# Mutational analysis of a nanobody designed against a STAS domain-containing protein

The target was a STAS domain-containing protein from Desulfobacteraceae.

Target sequence: MEIIQENTKGVEIFSVKGSLDSNTSTEFETRIYAALESGQRKLILNLEDLEYISSAGIRVMLKTTKDLKRMEGTVVLCALQDYVKEVFDIAGFDGYLNIEKSLEEAMVKI

Starting nanobody, numbered sequentially along the chain: QVQLVESGGGLVQPGRSLRLSCAASGYTISEFVMAWYRQAPGKQRELVASILDEAYINYADSVKGRFTISRDNGKNTVYLQMNSLKPEDTAVYYCNVPQLNYWGQGTQVTVSS

Folding the sequences together gives this model.
């Protein structure tokens, strides 16, 4: 798993490559919450290169969305590959998440 | 080989209860979301309930308050407790692992007087 983290116009963008399994999801969550501790409240998770997501990874997405809403911020997921998008759709969690087709659309929405 | 085996279906009268079980073999379900879907004749398959863990459970509006999804990771099994059954609940019920796109063969639930 690789995570590229950058800030553009006050938006913290996490680009995740590879797989979110139990171990890599813990690392991902740690980086997200370090950004929240530093005061970031607008996050984009660019999942263009994410090929697999475990239940631990799904939990990080759901927890981050819920926590940021409570903090009057937001997180947007974007560019989901078909497999990952189908997992969210079949599991019925797409209604709890902010999902856009592309990074460009996510930047417009956030 | 991975298998999902549903059980507990049957014919019941309106207002009664059934408990569906989905036993998994060939893998451990603790790392996966588990879901129940149903399909009535002539209708599209629809989500009934899904469970990641006790903090993240989803229900279809039509079953909220009547159905309860649960999981027992020690028994490698997911359950659907169906209370106050209605004729509209008549369908084939499928257990599913969204992350693996695995589906059981289904179990028939018929609610009729």
């Amino acid at each position: 798993m690789e995570i590229i983290q950058e800030n553009t116009k006050g938006v913290e963008i996490f680009s995740v490559k590879g797989s979110l399994d139990s171990n890599t999801s813990t690392e991902f969550e740690t980086r997200i919450y370090a950004a929240l501790e530093s005061g970031q409240r607008k996050l984009i998770l660019n999942l263009e290169d994410l090929e697999y997501i475990s239940s631990a990874g799904i939990r990080v997405m759901l927890k981050t969305t819920k926590d940021l809403k409570r903090m009057e911020g937001t997180v947007v997921l974007c560019a989901l590959q078909d497999y990952v998008k189908e997992v969210f759709d079949i599991a019925g969690f797409d209604g709890y998440l902010n999902i856009e087709k592309s990074l460009e659309e996510a930047m417009v929405k956030i | 080989q991975v298998q999902l085996v549903e059980s507990g279906g049957g014919l019941v009268q309106p207002g009664r209860s059934l408990r569906l079980s989905c036993a998994a073999s060939g893998y451990t379900i603790s790392e996966f979301v588990m879901a129940w879907y149903r399909q009535a004749p002539g209708k599209q398959r629809e989500l009934v309930a899904s469970i990641l863990d006790e903090a993240y459970i989803n229900y279809a509006d039509s079953v909220k308050g009547r159905f309860t999804i649960s999981r027992d990771n020690g028994k490698n099994t997911v359950y659907l407790q169906m209370n106050s059954l209605k004729p509209e609940d008549t369908a084939v019920y499928y257990c599913n692992v969204p992350q693996l796109n695995y589906w059981g063969q289904g179990t028939q639930v018929t609610v009729s007087s």

None of these binders was made or assayed, and all structures and binding effects are computed predictions.

## Trial 1. E31S/L52Y

The double mutation E31S/L52Y was predicted to leave binding essentially unchanged, so the starting design remained the reference. In CDR1, Ser31 lost the hydrogen bond from Glu31 to target Ser22 and kept only part of the backbone bonding to target Ser55. In CDR2, Tyr52 retained the leucine's packing against target Ile58, Arg59 and Phe93, reached Leu62, and hydrogen-bonded to the backbone of Ser55 and Arg59. A gain at one site may have offset a loss at the other.

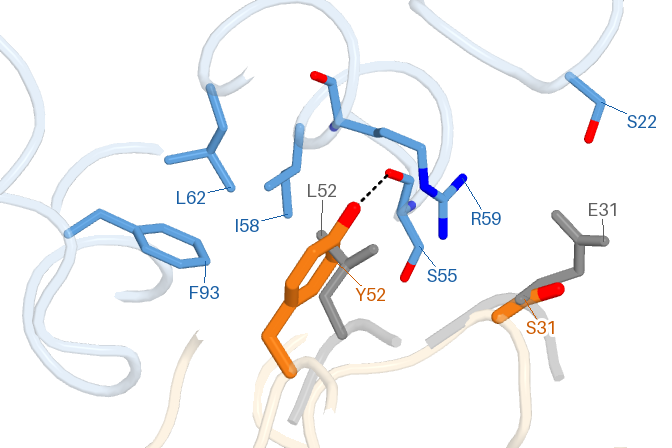
E31S/L52Y near target Ser22, Ser55, Arg59 and Phe93, with old side chains in gray, new ones in orange and target residues in blue. In every panel, a dashed line is a polar contact in that particular model; the description keeps to bonds found in a majority of the models.

## Trial 2. S50K/N96T

S50K/N96T was computed to be strongly unfavorable. In the reference, Ser50 of CDR2 hydrogen-bonded to the backbone of target Ala91, whereas Asn96 of CDR3 only grazed target Ile90. The variant could not be placed reliably on the target. A long, charged lysine may fit poorly against this largely nonpolar patch, although its effect was not isolated.

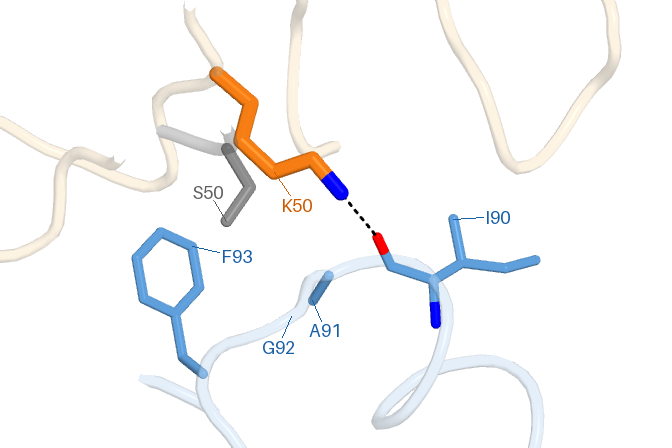
S50K beside target Ile90, Ala91, Gly92 and Phe93.

## Trial 3. S50M

On its own, S50M was predicted to impair binding severely. No dependable binding geometry emerged, so the new contacts were unknown. Methionine is uncharged but is much longer than serine and lacks the hydroxyl that bonded to target Ala91, suggesting that size or hydrogen bonding mattered here.

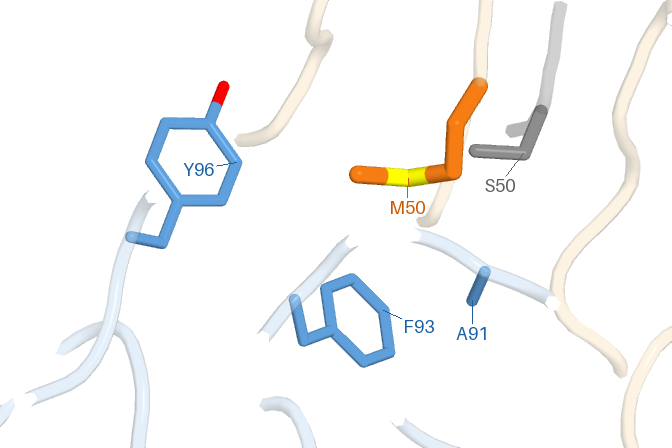
S50M with target Ala91, Phe93 and Tyr96.

## Trial 4. P98A

The CDR3 mutation P98A was predicted to improve binding, and the variant became the reference. Pro98 had rested against target Ile90 and Ala91, of which Ala98 kept only Ile90. Nearby, binder Val33 moved from target Phe93 to Ala91, and binder Leu47 gained contact with Ile90. Binder Ser50 switched its hydrogen bond from the Ala91 backbone to that of Ile90, which binder Tyr37 released. Removing the rigid proline ring may have let these residues settle more comfortably.

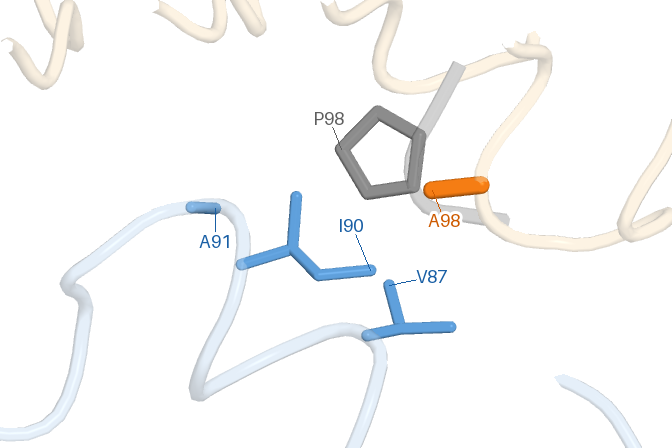
P98A facing target Val87, Ile90 and Ala91.

## Trial 5. E31I

A large loss of binding was predicted for E31I. Ile31 preserved the backbone hydrogen bonds to target Ser55 but could not replace those from the glutamate to target Ser22 and Ser54. A branched hydrocarbon probably suits these hydroxyl groups poorly. Serine had been tolerated here alongside L52Y, so the preference may be for polarity more than for charge.

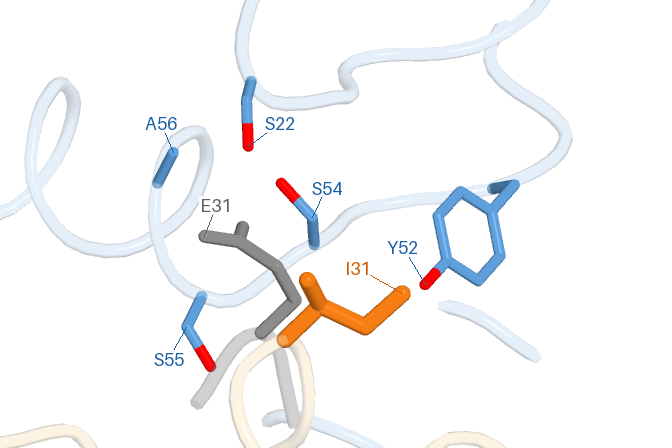
E31I among target Ser22, Tyr52, Ser54, Ser55 and Ala56.

## Trial 6. S30N/A98V

S30N/A98V was computed to be favorable, and both mutations were carried forward. Val98 kept the alanine's contact with target Ile90 and extended to Val87, whereas CDR1 residue 30 only brushed target Ser55 as either serine or asparagine. Better hydrophobic packing by valine was the likelier explanation, though neither mutation was examined alone.

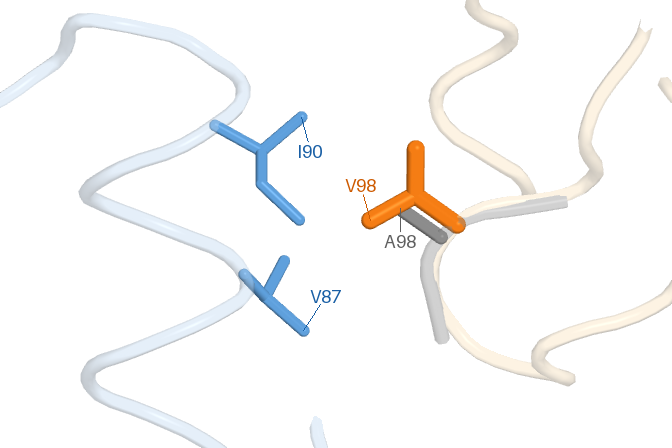
A98V beside target Val87 and Ile90.

## Trial 7. Y56F

Y56F, in CDR2, was predicted to impair binding. Tyr56 had lain against target Leu62, Phe93 and Tyr96 and hydrogen-bonded to Lys66. Phe56 held on to Leu62 and Phe93 but lost the other partners, while the backbone of binder Val33 gained a bond to target Ser55. In this reference, the hydroxyl appeared to help secure the ring at the polar edge of a hydrophobic patch.

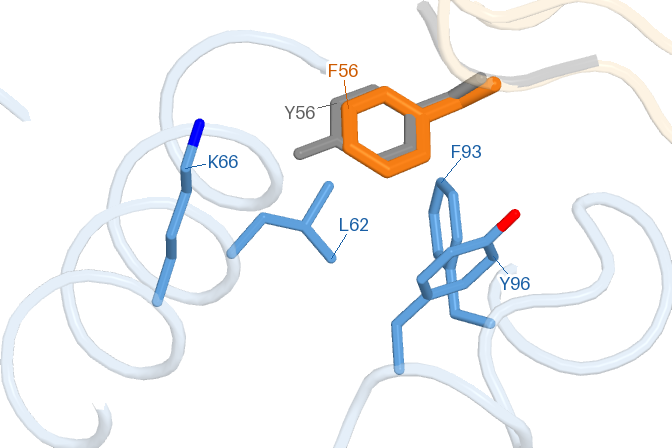
Y56F with target Leu62, Lys66, Phe93 and Tyr96.

## Trial 8. V33Y/Q99W

The pair V33Y/Q99W was computed to be highly unfavorable. Val33 of CDR1 had contacted target Ala91, and Gln99 of CDR3 had lain against target Tyr52 and Val87, with its backbone bonded to Tyr83. The variant's position on the target was uncertain. Either large aromatic side chain could have crowded the interface.

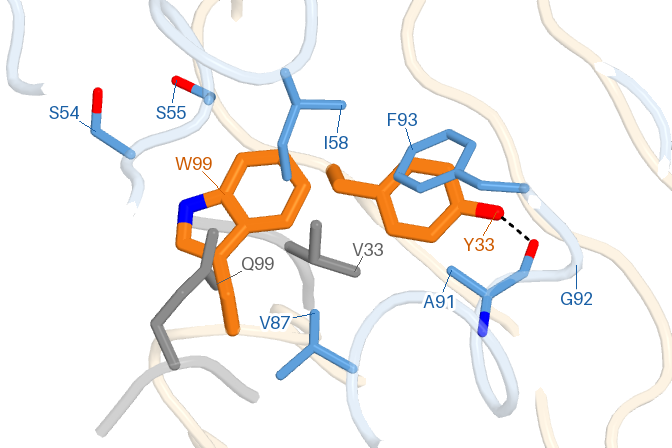
V33Y/Q99W near target Ser55, Ile58, Val87, Ala91 and Phe93.

## Trial 9. S50F/D53W

S50F/D53W was predicted to impair binding greatly. These CDR2 mutations removed both the Ser50 hydroxyl, which bonded to the backbone of target Ile90, and the Asp53 carboxylate, which formed a salt bridge with target Arg59. No trustworthy complex was obtained, leaving lost polar contacts and added bulk as plausible causes.

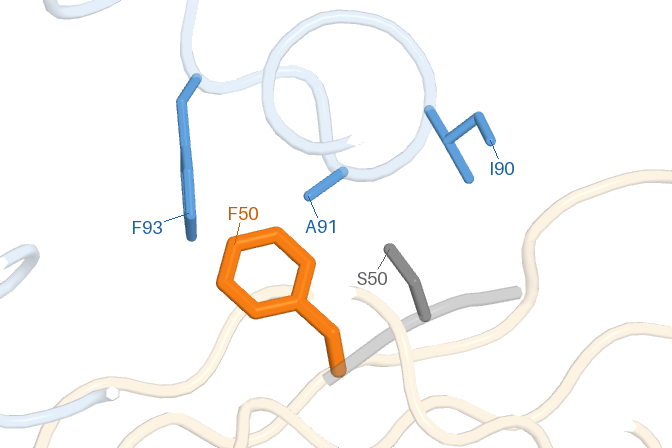
S50F beside target Ile90, Ala91 and Phe93.

## Trial 10. N58F

The computed effect of N58F, also in CDR2, was strongly unfavorable. Asn58 had hydrogen-bonded to the backbone of target Ile90 and touched Ala91 and Gly92. Phe58 instead leaned on target Gly92, Phe93 and Tyr96. Binder Ser50 also lost its bond to Ile90, although binder Tyr37 gained one. Aromatic packing seemed a poor substitute for an amide able to engage the target's exposed backbone.

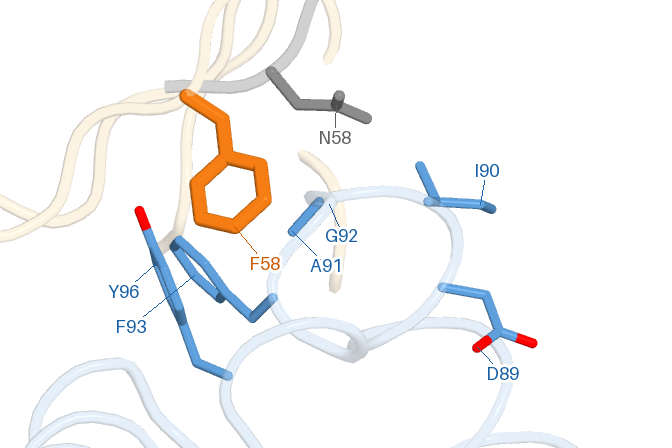
N58F alongside target Ile90, Ala91, Gly92, Phe93 and Tyr96.

## Trial 11. S50Y/L52Q

With S50Y/L52Q, predicted binding was severely impaired. Binder Ser50 had fitted against target Ile90, and binder Leu52 against target Ser55, Arg59 and Phe93. The variant adopted no well-defined pose. The result resembled earlier enlargements of residue 50, but placing a polar glutamine near Phe93 may also have contributed.

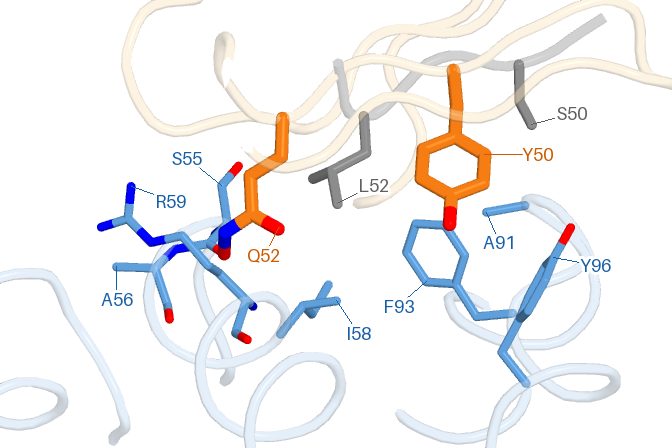
S50Y/L52Q near target Ser55, Arg59, Ala91, Phe93 and Tyr96.

## Trial 12. S50F/Y56W

S50F/Y56W was computed to be very unfavorable. The binder lost the hydroxyls through which Ser50 bonded to the target Ile90 backbone and Tyr56 to target Lys66. Both replacements were also larger, so crowding was possible, but the modelled complex was too uncertain to assign new contacts.

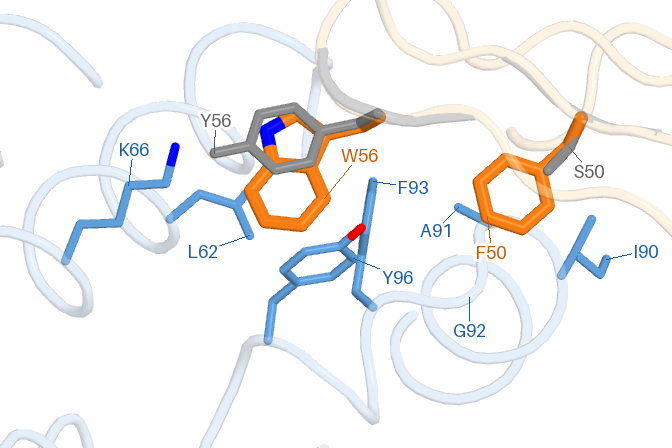
S50F/Y56W superimposed on the reference pose, with target Leu62, Lys66, Ile90, Ala91 and Phe93.

## Trial 13. S50L

The single mutation S50L was predicted to impair binding sharply. Leu50 made nonpolar contact with target Ile90 and Ala91 but could not reproduce the serine's hydrogen bond. Its binder neighbors were also affected: Leu47 lost contact with Ile90, and Asn58 lost both its bond to Ile90 and its packing against Ala91. Even a side chain that matched the hydrophobic surface apparently disrupted the close fit that serine allowed.

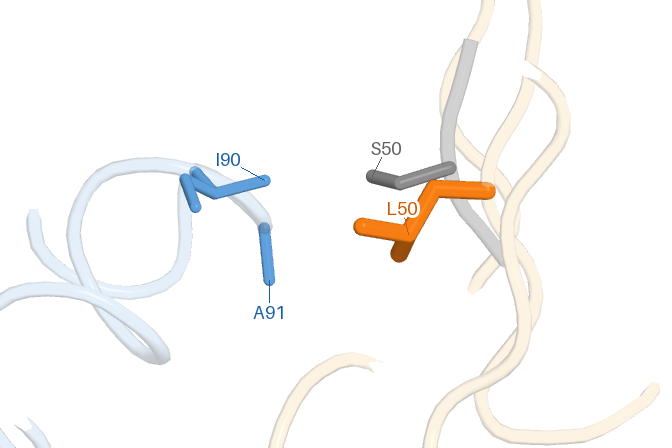
S50L against target Ile90 and Ala91.

## Trial 14. F32S/L52V

F32S/L52V was predicted to improve binding and gave the new reference. Val52 contacted target Ser55, Arg59 and Phe93, as leucine had, while Ser32 in CDR1 lost the backbone hydrogen bond from Phe32 to Ser55. Binder Val33 now touched Ser55, and framework Tyr37 took over packing and hydrogen bonding at target Ile90 from binder Leu47 and Ser50. The smaller side chains may have allowed the binder to reseat, but the contacts of the mutated residues did not explain the gain.

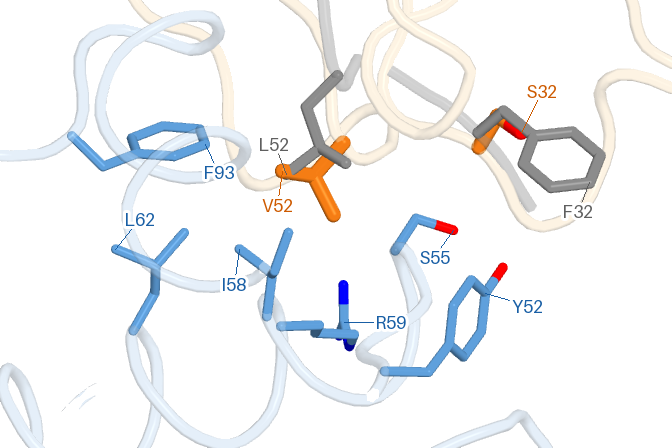
F32S/L52V near target Tyr52, Ser55, Arg59 and Phe93.

## Trial 15. V33H

For V33H, the computed change was highly unfavorable. Val33 had packed against target Ser55, whereas His33 bonded to it through the backbone and reached target Ile90 and Ala91. Despite some new contacts elsewhere, binder Glu31 lost its bond to target Ser22 and its backbone pairing with Ser55, and binder Tyr37 lost its bond to Ile90. The larger, more polar ring probably pushed CDR1 out of position.

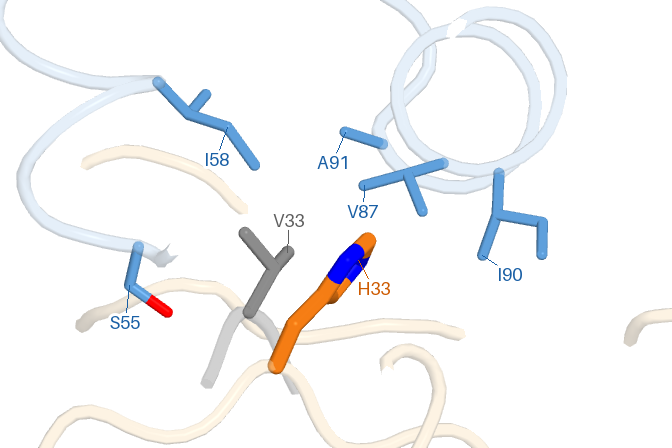
V33H among target Ser55, Ile58, Val87, Ile90 and Ala91.

## Trial 16. Y56F/N101Q

Y56F/N101Q was predicted to impair binding greatly. Phe56 kept the tyrosine's contacts with target Arg59 and Leu62 but exchanged Lys63 for Phe93. In CDR3, Asn101 had rested on target Ile90, whereas Gln101 found no consistent partner, and binder Tyr37 also disengaged from Ile90. Y56F alone had cost less in an earlier reference, so N101Q may have added to the penalty. Tyr56 showed no bond to target Lys66 in the present reference, so losing that bond could not explain this result.

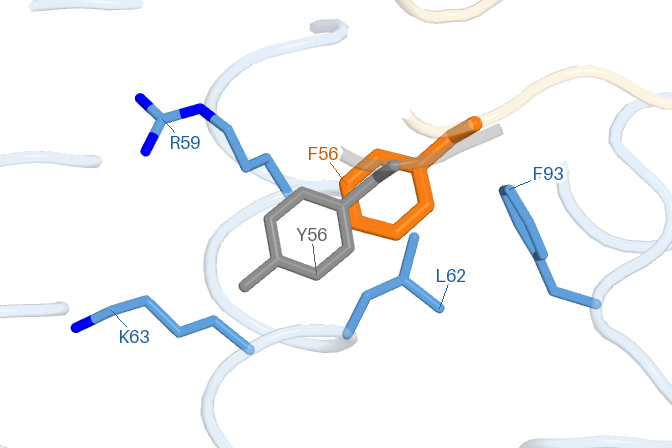
Y56F with target Arg59, Leu62, Lys63 and Phe93.

## Trial 17. S50Y/N96V

S50Y/N96V was computed to be strongly unfavorable. Tyr50 lay against target Ala91 and Phe93 without the serine's hydrogen bond to the Ala91 backbone, and binder Asn58 lost its bond to the backbone of target Gly92. Binder residue 96 scarcely reached target Ile90 in either form. Tyrosine was therefore the more likely cause, although a structural effect of Val96 could not be excluded.

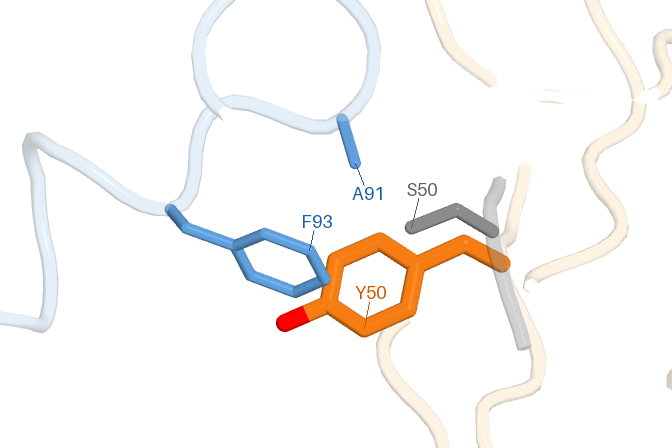
S50Y beside target Ala91 and Phe93.

## The final design and the target's preferences

The best design came from trial 14 and carried S30N/F32S/L52V/P98V relative to the start. It was predicted to bind far better than the starting nanobody, and its interface was modelled with confidence.

Final sequence: QVQLVESGGGLVQPGRSLRLSCAASGYTINESVMAWYRQAPGKQRELVASIVDEAYINYADSVKGRFTISRDNGKNTVYLQMNSLKPEDTAVYYCNVVQLNYWGQGTQVTVSS

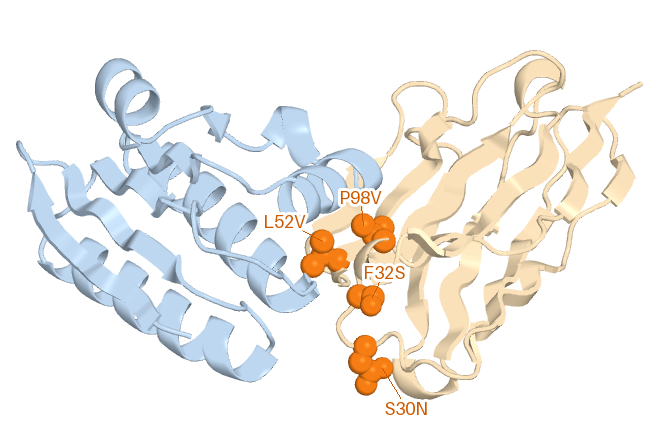
The final complex, with the target in pale blue, the binder in pale orange and the S30N/F32S/L52V/P98V side chains as orange spheres.

The predictions favored a binder that covered the target's nonpolar side chains from Val87 to Phe93 while hydrogen-bonding to the backbone of Ile90, Ala91 and Gly92. On the binder, this meant a small hydroxyl side chain at 50, an amide at 58 and a compact hydrophobic residue in place of proline at 98, supported by Tyr37, Gln99 and Asn101. Along target residues 55 to 63, the favored binder offered valines at 33 and 52, tyrosine at 56 and Asp53 opposite target Arg59, while the polar Glu31 engaged target Ser22 and Ser55.

The clearest change to avoid was enlargement of binder Ser50, since every variant containing one was predicted to bind far worse. The predictions also argued against rings at 33 and 58, a hydrophobic residue at 31 and removal of the hydroxyl at 56. Overall, they favored compact side chains and intact polar contacts over added bulk.